Student: The target is the HTH domain protein from Natrialba magadii.

Target sequence: MSHSMQATSPRTTPDGHSDDKLAADGDADKLLSILTDTDCRAILETITDTDDYLSASEVSDSCDVPLSTTYRKLDLLTDAAVLEERLRIRRSGQHVSEYTQKLDEISIAIEMDGGVAVELTQ

Starting minibinder: SPLSSASLEALIARLRRALRRYRKEKSKGDGEEAFREAVEAFRELLKNPGSLNSEEFRGLLDMMEYYLSDEEVEEVLKLARQ

A model of the two together, with the target as the first chain:
């Protein structure tokens, strides 16, 4: 599964035993934008320093980023499989999302055709 | 007067929950109730303008744009003023 996409052609690179690898141009662009985003990096640092789940408000306070922006970045990171989300129910009956690291490693490679491949290990 | 921090947080969470529900339900050809819930949550946020600085308000708009098309964001803004 550790593989890149040729230019605009579909890629078929059947490596079956690797950790969860993603090799797509669209996915690579999304992951690179995440890695260059200051708030996303601060959020990732905060969460990776924790051995437990954090709520969006805990992340927001730690990173000094507004809560609505924090939710958007956390949802972006979760949609990209970088974070894992779980739902908890507080005593008040309110549902609270909590987040932890799902991804172990991101690998970036420059291919012979000049393309960029991004691989995730979970 | 401005909302407490906890009340503001609850409204933002309510808006975000409605938006996520809408995205999930729209893919199945549904979502009218979730969309209405998003409008209601956003309307409540707008009723308390002193609770949001410009950075927080921009964050709310960015959050809506993450889940909604441009046309849907415009519709939420239109309906929330009613």
């Amino acid at each position: 599964m550790s593989h890149s996409m040729q230019a605009t052609s579909p890629r078929t690179t059947p490596d079956g035993h690797s950790d969860d690898k993603l090799a797509a141009d669209g996915d690579a662009d999304k992951l690179l934008s995440i890695l260059t985003d200051t708030d996303c990096r601060a959020i990732l640092e905060t969460i990776t320093d924790t051995d437990d789940y954090l709520s969006a408000s805990e992340v927001s306070d730690s990173c000094d980023v507004p809560l609505s922006t924090t939710y958007r970045k956390l949802d972006l990171l979760t949609d990209a499989a970088v974070l894992e989300e779980r739902l908890r129910i507080r005593r008040s009956g309110q549902h609270v999302s909590e987040y932890t690291q799902k991804l172990d490693e991101i690998s970036i490679a420059i291919e012979m055709d000049g393309g960029v491949a991004v691989e995730l290990t979970q | 007067s401005p909302l407490s921090s906890a009340s503001l947080e609850a409204l933002i969470a309510r808006l975000r929950r409605a938006l996520r529900r809408y995205r999930k339900e729209k893919s199945k050809g549904d979502g009218e109730e979730a969309f209405r819930e998003a409008v209601e949550a956003f309307r409540e946020l707008l009723k308390n303008p002193g609770s949001l600085n410009s950075e927080e308000f921009r964050g709310l708009l960015d959050m809506m744009e993450y889940y909604l098309s441009d046309e849907e964001v415009e519709e939420v803004l239109k309906l929330a003023r009613q």

Tutor: All structures and binding effects here are predictions, not measurements, and they may be mistaken.

Student: Do the binder changes E9S, A13W and M63F improve predicted binding?

Tutor: No, they make it worse. In the binder's first helix, E9 hydrogen-bonds to target S57 and rests against L67, while the shorter serine hardly reaches either. W13 gains contact with target L87 and H95, and F63, in the third helix, with Y71 and R72. But binder E56 loses its backbone hydrogen bond to target S68, and binder Y67 stops packing against D75. The new bulk apparently fails to repay these losses.

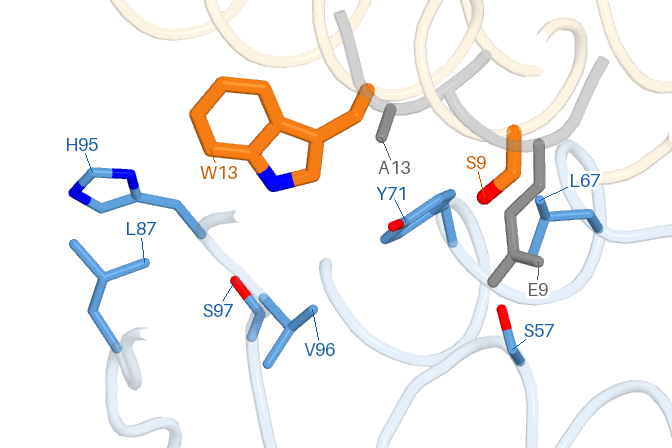
A13W and E9S near target S57, L67, L87 and H95, with old side chains gray, new ones orange and target residues blue. The close-ups each come from a single predicted structure, whose polar contacts are dashed; the text follows the consensus of the predictions, so the two can differ.

Student: Is L77I worth synthesizing for tighter binding?

Tutor: Likely yes: it is predicted to bind better and becomes the running best. Neither side chain at this fourth-helix position keeps contact with the target. Binder M63 now settles against target S68, so the effect may be indirect, through helix packing.

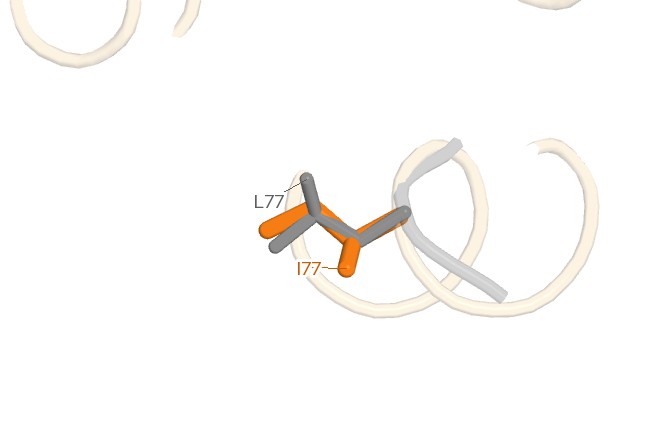
L77I, with no target residue close enough to draw.

Student: After A13M and Y67K, does predicted binding go down?

Tutor: Yes, sharply. M13 reaches target Y71, Q94 and V96, where alanine only grazes Y71. However, binder Y67 lies against target D75 and hydrogen-bonds to it, whereas lysine makes no lasting contact despite its complementary charge. The salt bridge from binder R23 to target D79 also disappears.

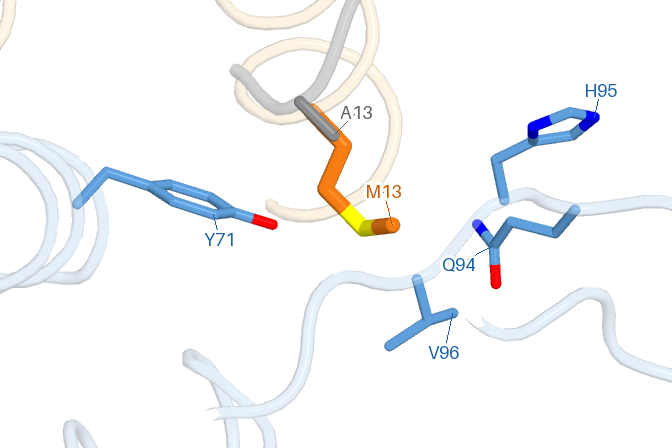
A13M beside target Y71, Q94 and V96.

Student: Does I12M improve binding in the model?

Tutor: No, it makes it much worse. Binder I12 nestles against target L67, S68 and Y71, and with methionine the binder has no reliable placement. Both are hydrophobic, so the patch probably favors isoleucine's compact, branched shape.

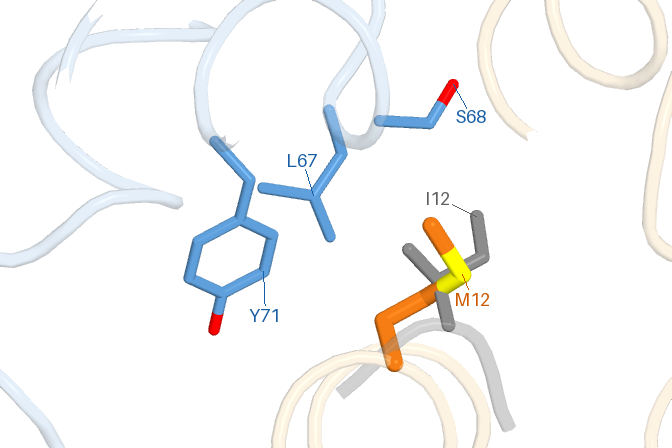
I12M at target L67, S68 and Y71.

Student: Is a variant with I12T, R16T and R20E worth making?

Tutor: No, it probably binds far worse. Binder R16 and R20 both form salt bridges with target D75 and E85, and R16 also contacts Y71, S97 and Y99. The variant cannot be positioned with confidence. Plausibly, E20 repels those acids while T12 suits the hydrophobic patch poorly.

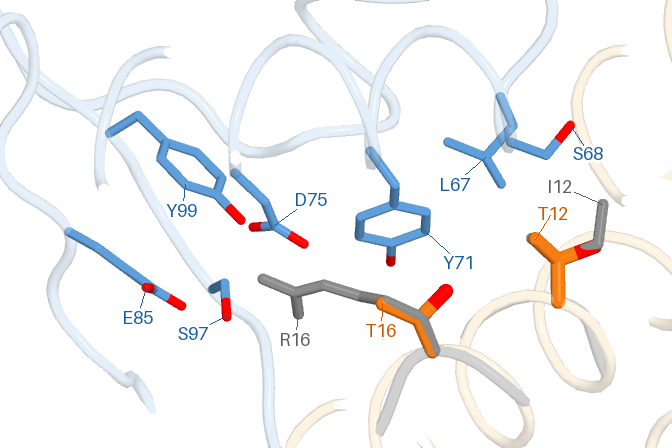
R16T and I12T laid onto the earlier pose, near target L67, Y71, D75 and E85.

Student: With R23D and Y67H, does predicted binding fall?

Tutor: Yes, a long way. D23 gives up the salt bridge to target D79, replacing a complementary charge with a like one. The smaller H67 only brushes target D75, losing tyrosine's hydrogen bond. Either loss could be responsible.

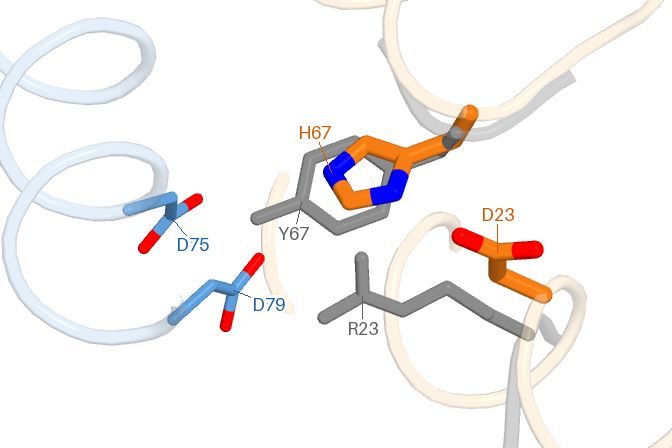
Y67H and R23D near target D75 and D79.

Student: Do A13V and R20T improve predicted binding?

Tutor: No, they make it much worse. V13 gains contact with target Y71, but the short, neutral T20 cannot reproduce arginine's salt bridges to D75 and E85. I suspect that loss, though the two changes are not separated.

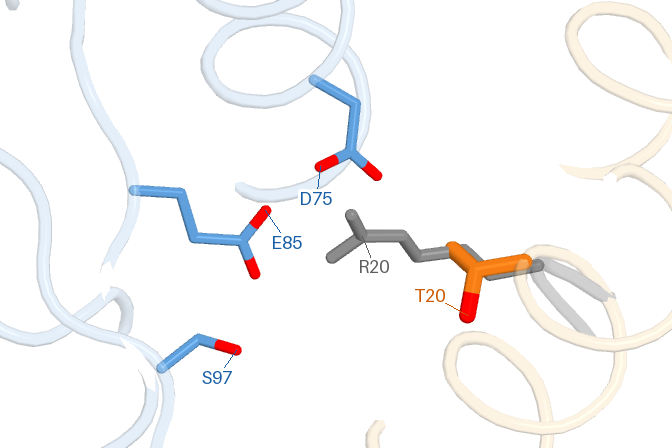
R20T near target D75 and E85.

Student: Would R23M be worth synthesizing?

Tutor: No, the prediction is far worse, with no dependable binding position. Methionine keeps much of arginine's length but cannot form its salt bridge to target D79. As a lone change, it suggests that the charge here matters.

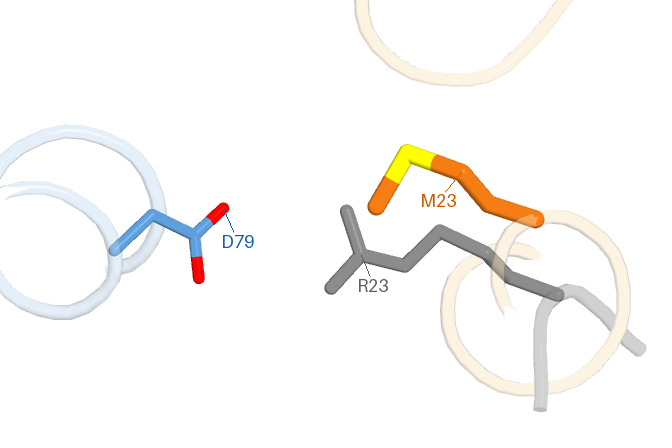
R23M beside target D79.

Student: Does modelled binding drop after R17G, R20T and R23E?

Tutor: Yes, steeply, and the binder's placement becomes uncertain. R17 only skims target H95, but R20 and R23 supply salt bridges to D75, E85 and D79. Removing both and adding an acid probably spoils the charge match, and glycine may loosen the helix.

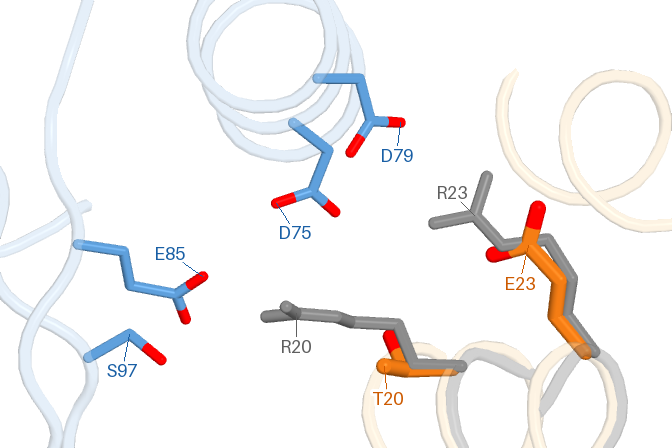
R20T and R23E laid onto the earlier pose, near target D75, D79 and E85.

Student: Do E9W and R20Y strengthen predicted binding?

Tutor: No, they weaken it greatly, and no convincing arrangement emerges. Tryptophan cannot mimic E9's carboxylate at target S57, and tyrosine lacks R20's charge for D75 and E85. The rings may also be hard to fit.

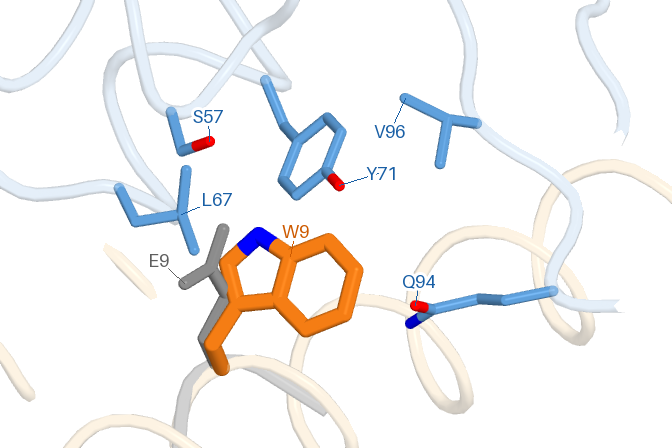
E9W laid onto the earlier pose, near target S57, L67 and Y71.

Student: Is I12Y a candidate for synthesis?

Tutor: No, it probably binds far worse, and the model cannot seat it reliably. Tyrosine may be too large for isoleucine's place against target L67, S68 and Y71, which fits the methionine result.

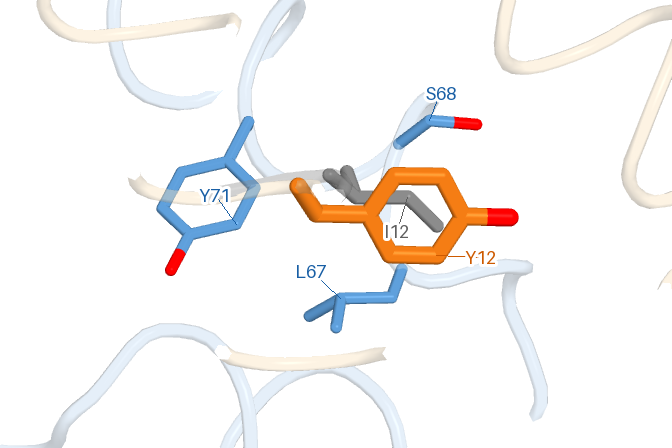
I12Y at target L67, S68 and Y71.

Student: After A13F, R23Y and E55V, does predicted binding go down?

Tutor: Yes, heavily. The changes put a ring beside target Y71, remove the charge paired with D79, and alter third-helix E55, which rests on target P66. The resulting complex is too uncertain to read, though losing R23 is already costly in R23M.

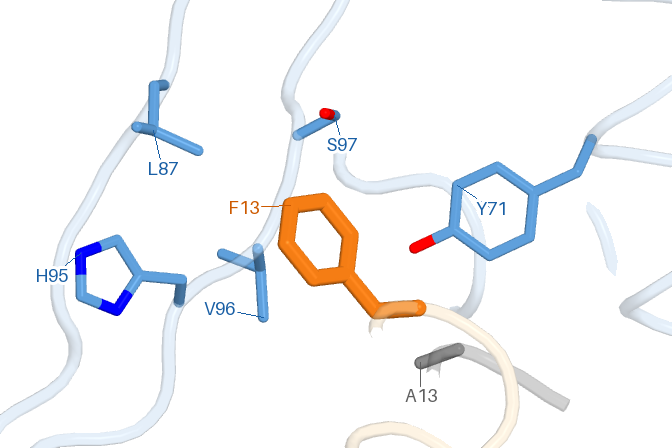
A13F near target Y71, L87 and H95.

Student: Do R16N, D62Q and Y66V improve computed binding?

Tutor: No, they make it much worse, leaving no trustworthy pose. Binder D62 lies against target R72, and Y66 covers R72, D75 and L76 while hydrogen-bonding to D79. Valine probably covers too little, glutamine drops a complementary charge, and asparagine lacks R16's reach. Their shares are unclear.

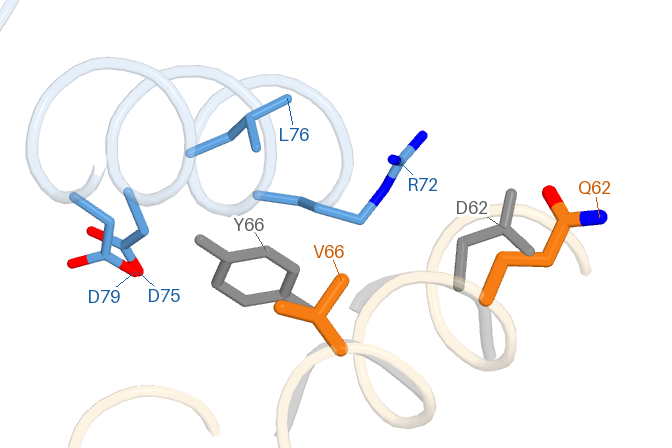
Y66V and D62Q laid onto the earlier pose, near target R72, D75, L76 and D79.

Student: Is E56R worth making?

Tutor: No, it is expected to bind far worse, and its position on the target is unresolved. Binder E56 sits against target P66. That contact alone doesn't explain the drop, but positive charge evidently doesn't help everywhere.

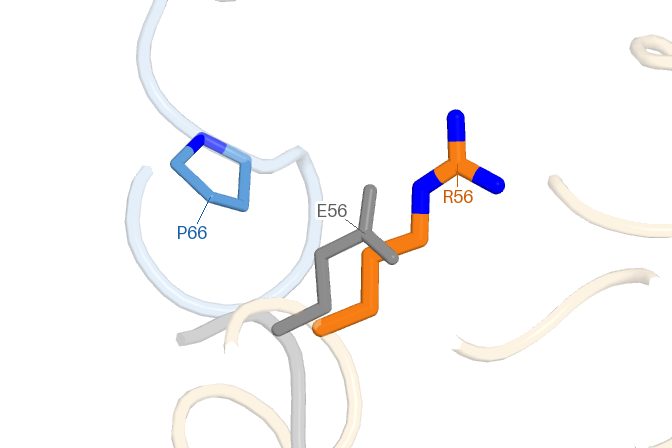
E56R beside target P66.

Student: Do E9L and A13W lower predicted binding?

Tutor: Yes, greatly, with no clear docking position. Leucine cannot make E9's hydrogen bond to target S57, and tryptophan adds bulk near Y71. W13 finds room in the first step, so crowding alone is a doubtful explanation.

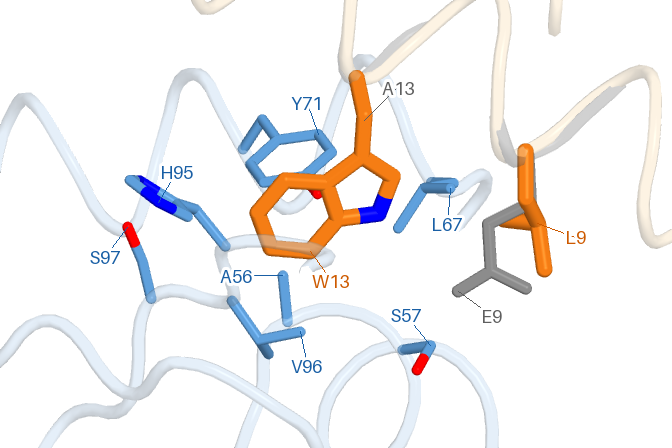
E9L and A13W laid onto the earlier pose, near target S57, L67, Y71 and H95.

Student: Do R16H and Y66F improve predicted binding?

Tutor: Yes, and both join L77I in the running best. H16 stays against target Y71 and hydrogen-bonds to D75, giving up arginine's salt bridges and its hydrogen bonds to S97 and Y99. F66 keeps target R72 and L76 but loses D75 and D79, and binder E56 leaves target P66. Fewer contacts don't explain a gain. Perhaps these rings cost less to bury, with R20 still available for the acids.

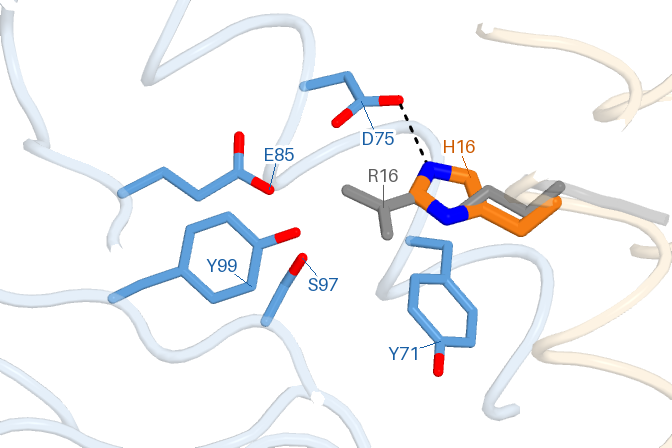
R16H near target Y71, D75, E85, S97 and Y99.

Student: Is P49A worth synthesizing?

Tutor: Probably not; predicted binding looks unchanged, so the running best keeps proline. This binder loop position makes no persistent target contact with either residue.

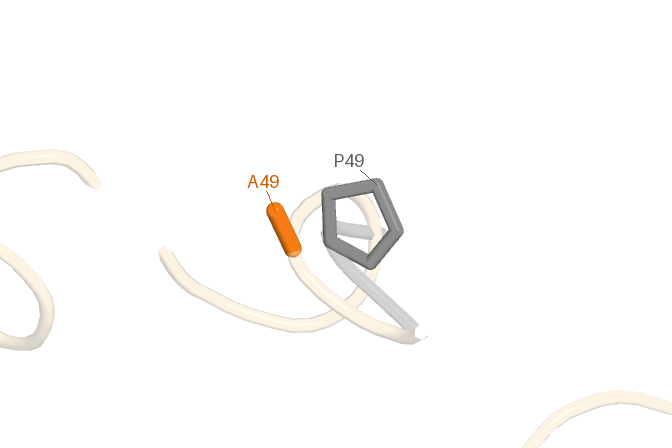
P49A, with no target residue within drawing range.

Student: After I12V, R17Y and E55Q, does predicted binding go down?

Tutor: Yes, it does. V12 keeps target L67, S68 and Y71, and Q55 keeps P66. Binder R17, which by now hydrogen-bonds to the backbone of target H95, becomes a tyrosine lying against L87 and H95. Binder A10 gains a backbone hydrogen bond to target Q94, and M63 meets Y71. The smaller valine or the lost R17 bond may outweigh these gains.

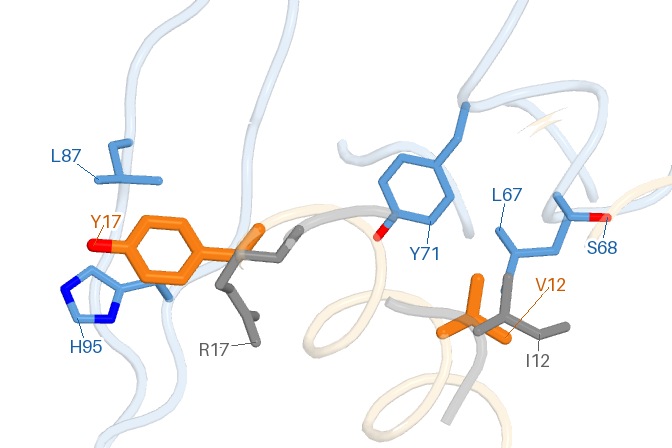
I12V and R17Y near target L67, S68, Y71, L87 and H95.

Student: Do N53P, E55R and L60I improve predicted binding?

Tutor: Yes, and they enter the running best. R55 keeps target P66 and adds a hydrogen bond to the backbone of D64, which arginine can donate and glutamate cannot. I60 retains the backbone hydrogen bond to target S68 but loses leucine's packing there. Binder E56 regains target P66, meets L67 and hydrogen-bonds to its backbone. P53 stays clear of the target but may stiffen its loop. No single change can take the credit.

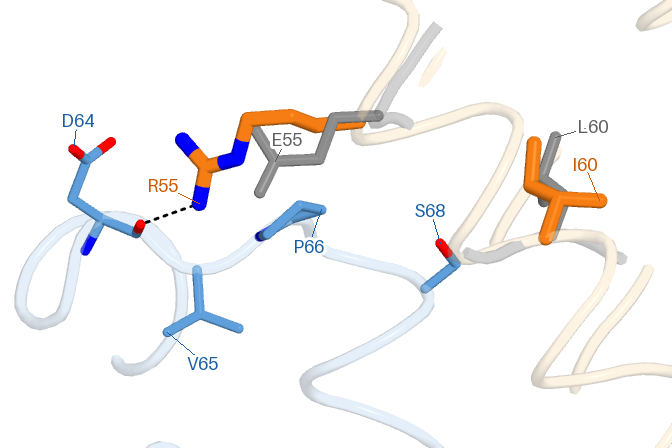
E55R and L60I near target D64, P66 and S68.

Student: Which design is best overall?

Tutor: The one carrying L77I, R16H, Y66F, N53P, E55R and L60I. It is predicted to bind far better than the start, with a confidently modelled interface.

Its sequence is: SPLSSASLEALIARLHRALRRYRKEKSKGDGEEAFREAVEAFRELLKNPGSLPSREFRGILDMMEFYLSDEEVEEVIKLARQ

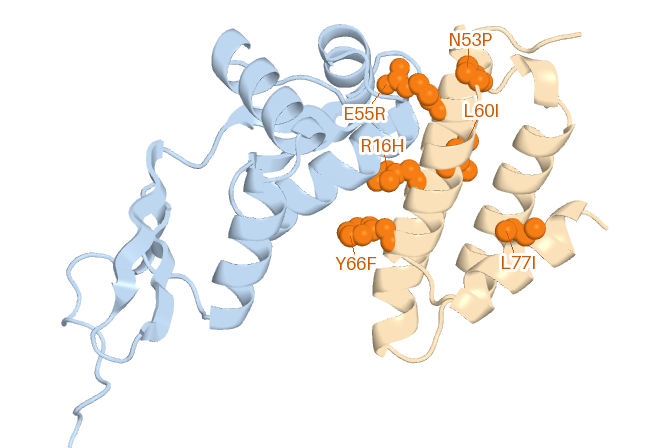
The whole final complex, with the target pale blue, the binder pale orange and side chains that differ from the start as orange spheres.

Student: What does this target want from a binder?

Tutor: On the binder's first helix, the predictions favor a compact, branched hydrophobic residue at 12 against target L67, S68 and Y71, and arginines at 20 and 23 for D75, E85 and D79. H16 suits Y71 and D75. E9 bonds to target S57, although it sits near the like-charged D61.

On the third helix, they favor R55 and E56 along target D64 to S68, with binder I60 and M63 also meeting S68. D62 forms a salt bridge with target R72, an aromatic ring at 66 covers R72 and L76, and Y67 hydrogen-bonds to D75.

They disfavor methionine or tyrosine at 12, loss of the charge at 23, and arginine at 56. Enlarging A13 or replacing E9, R20 or Y67 also accompanies weaker predicted binding, though always alongside other changes. Extra contacts alone are a poor guide, since several designs gain some and still fare worse in the predictions.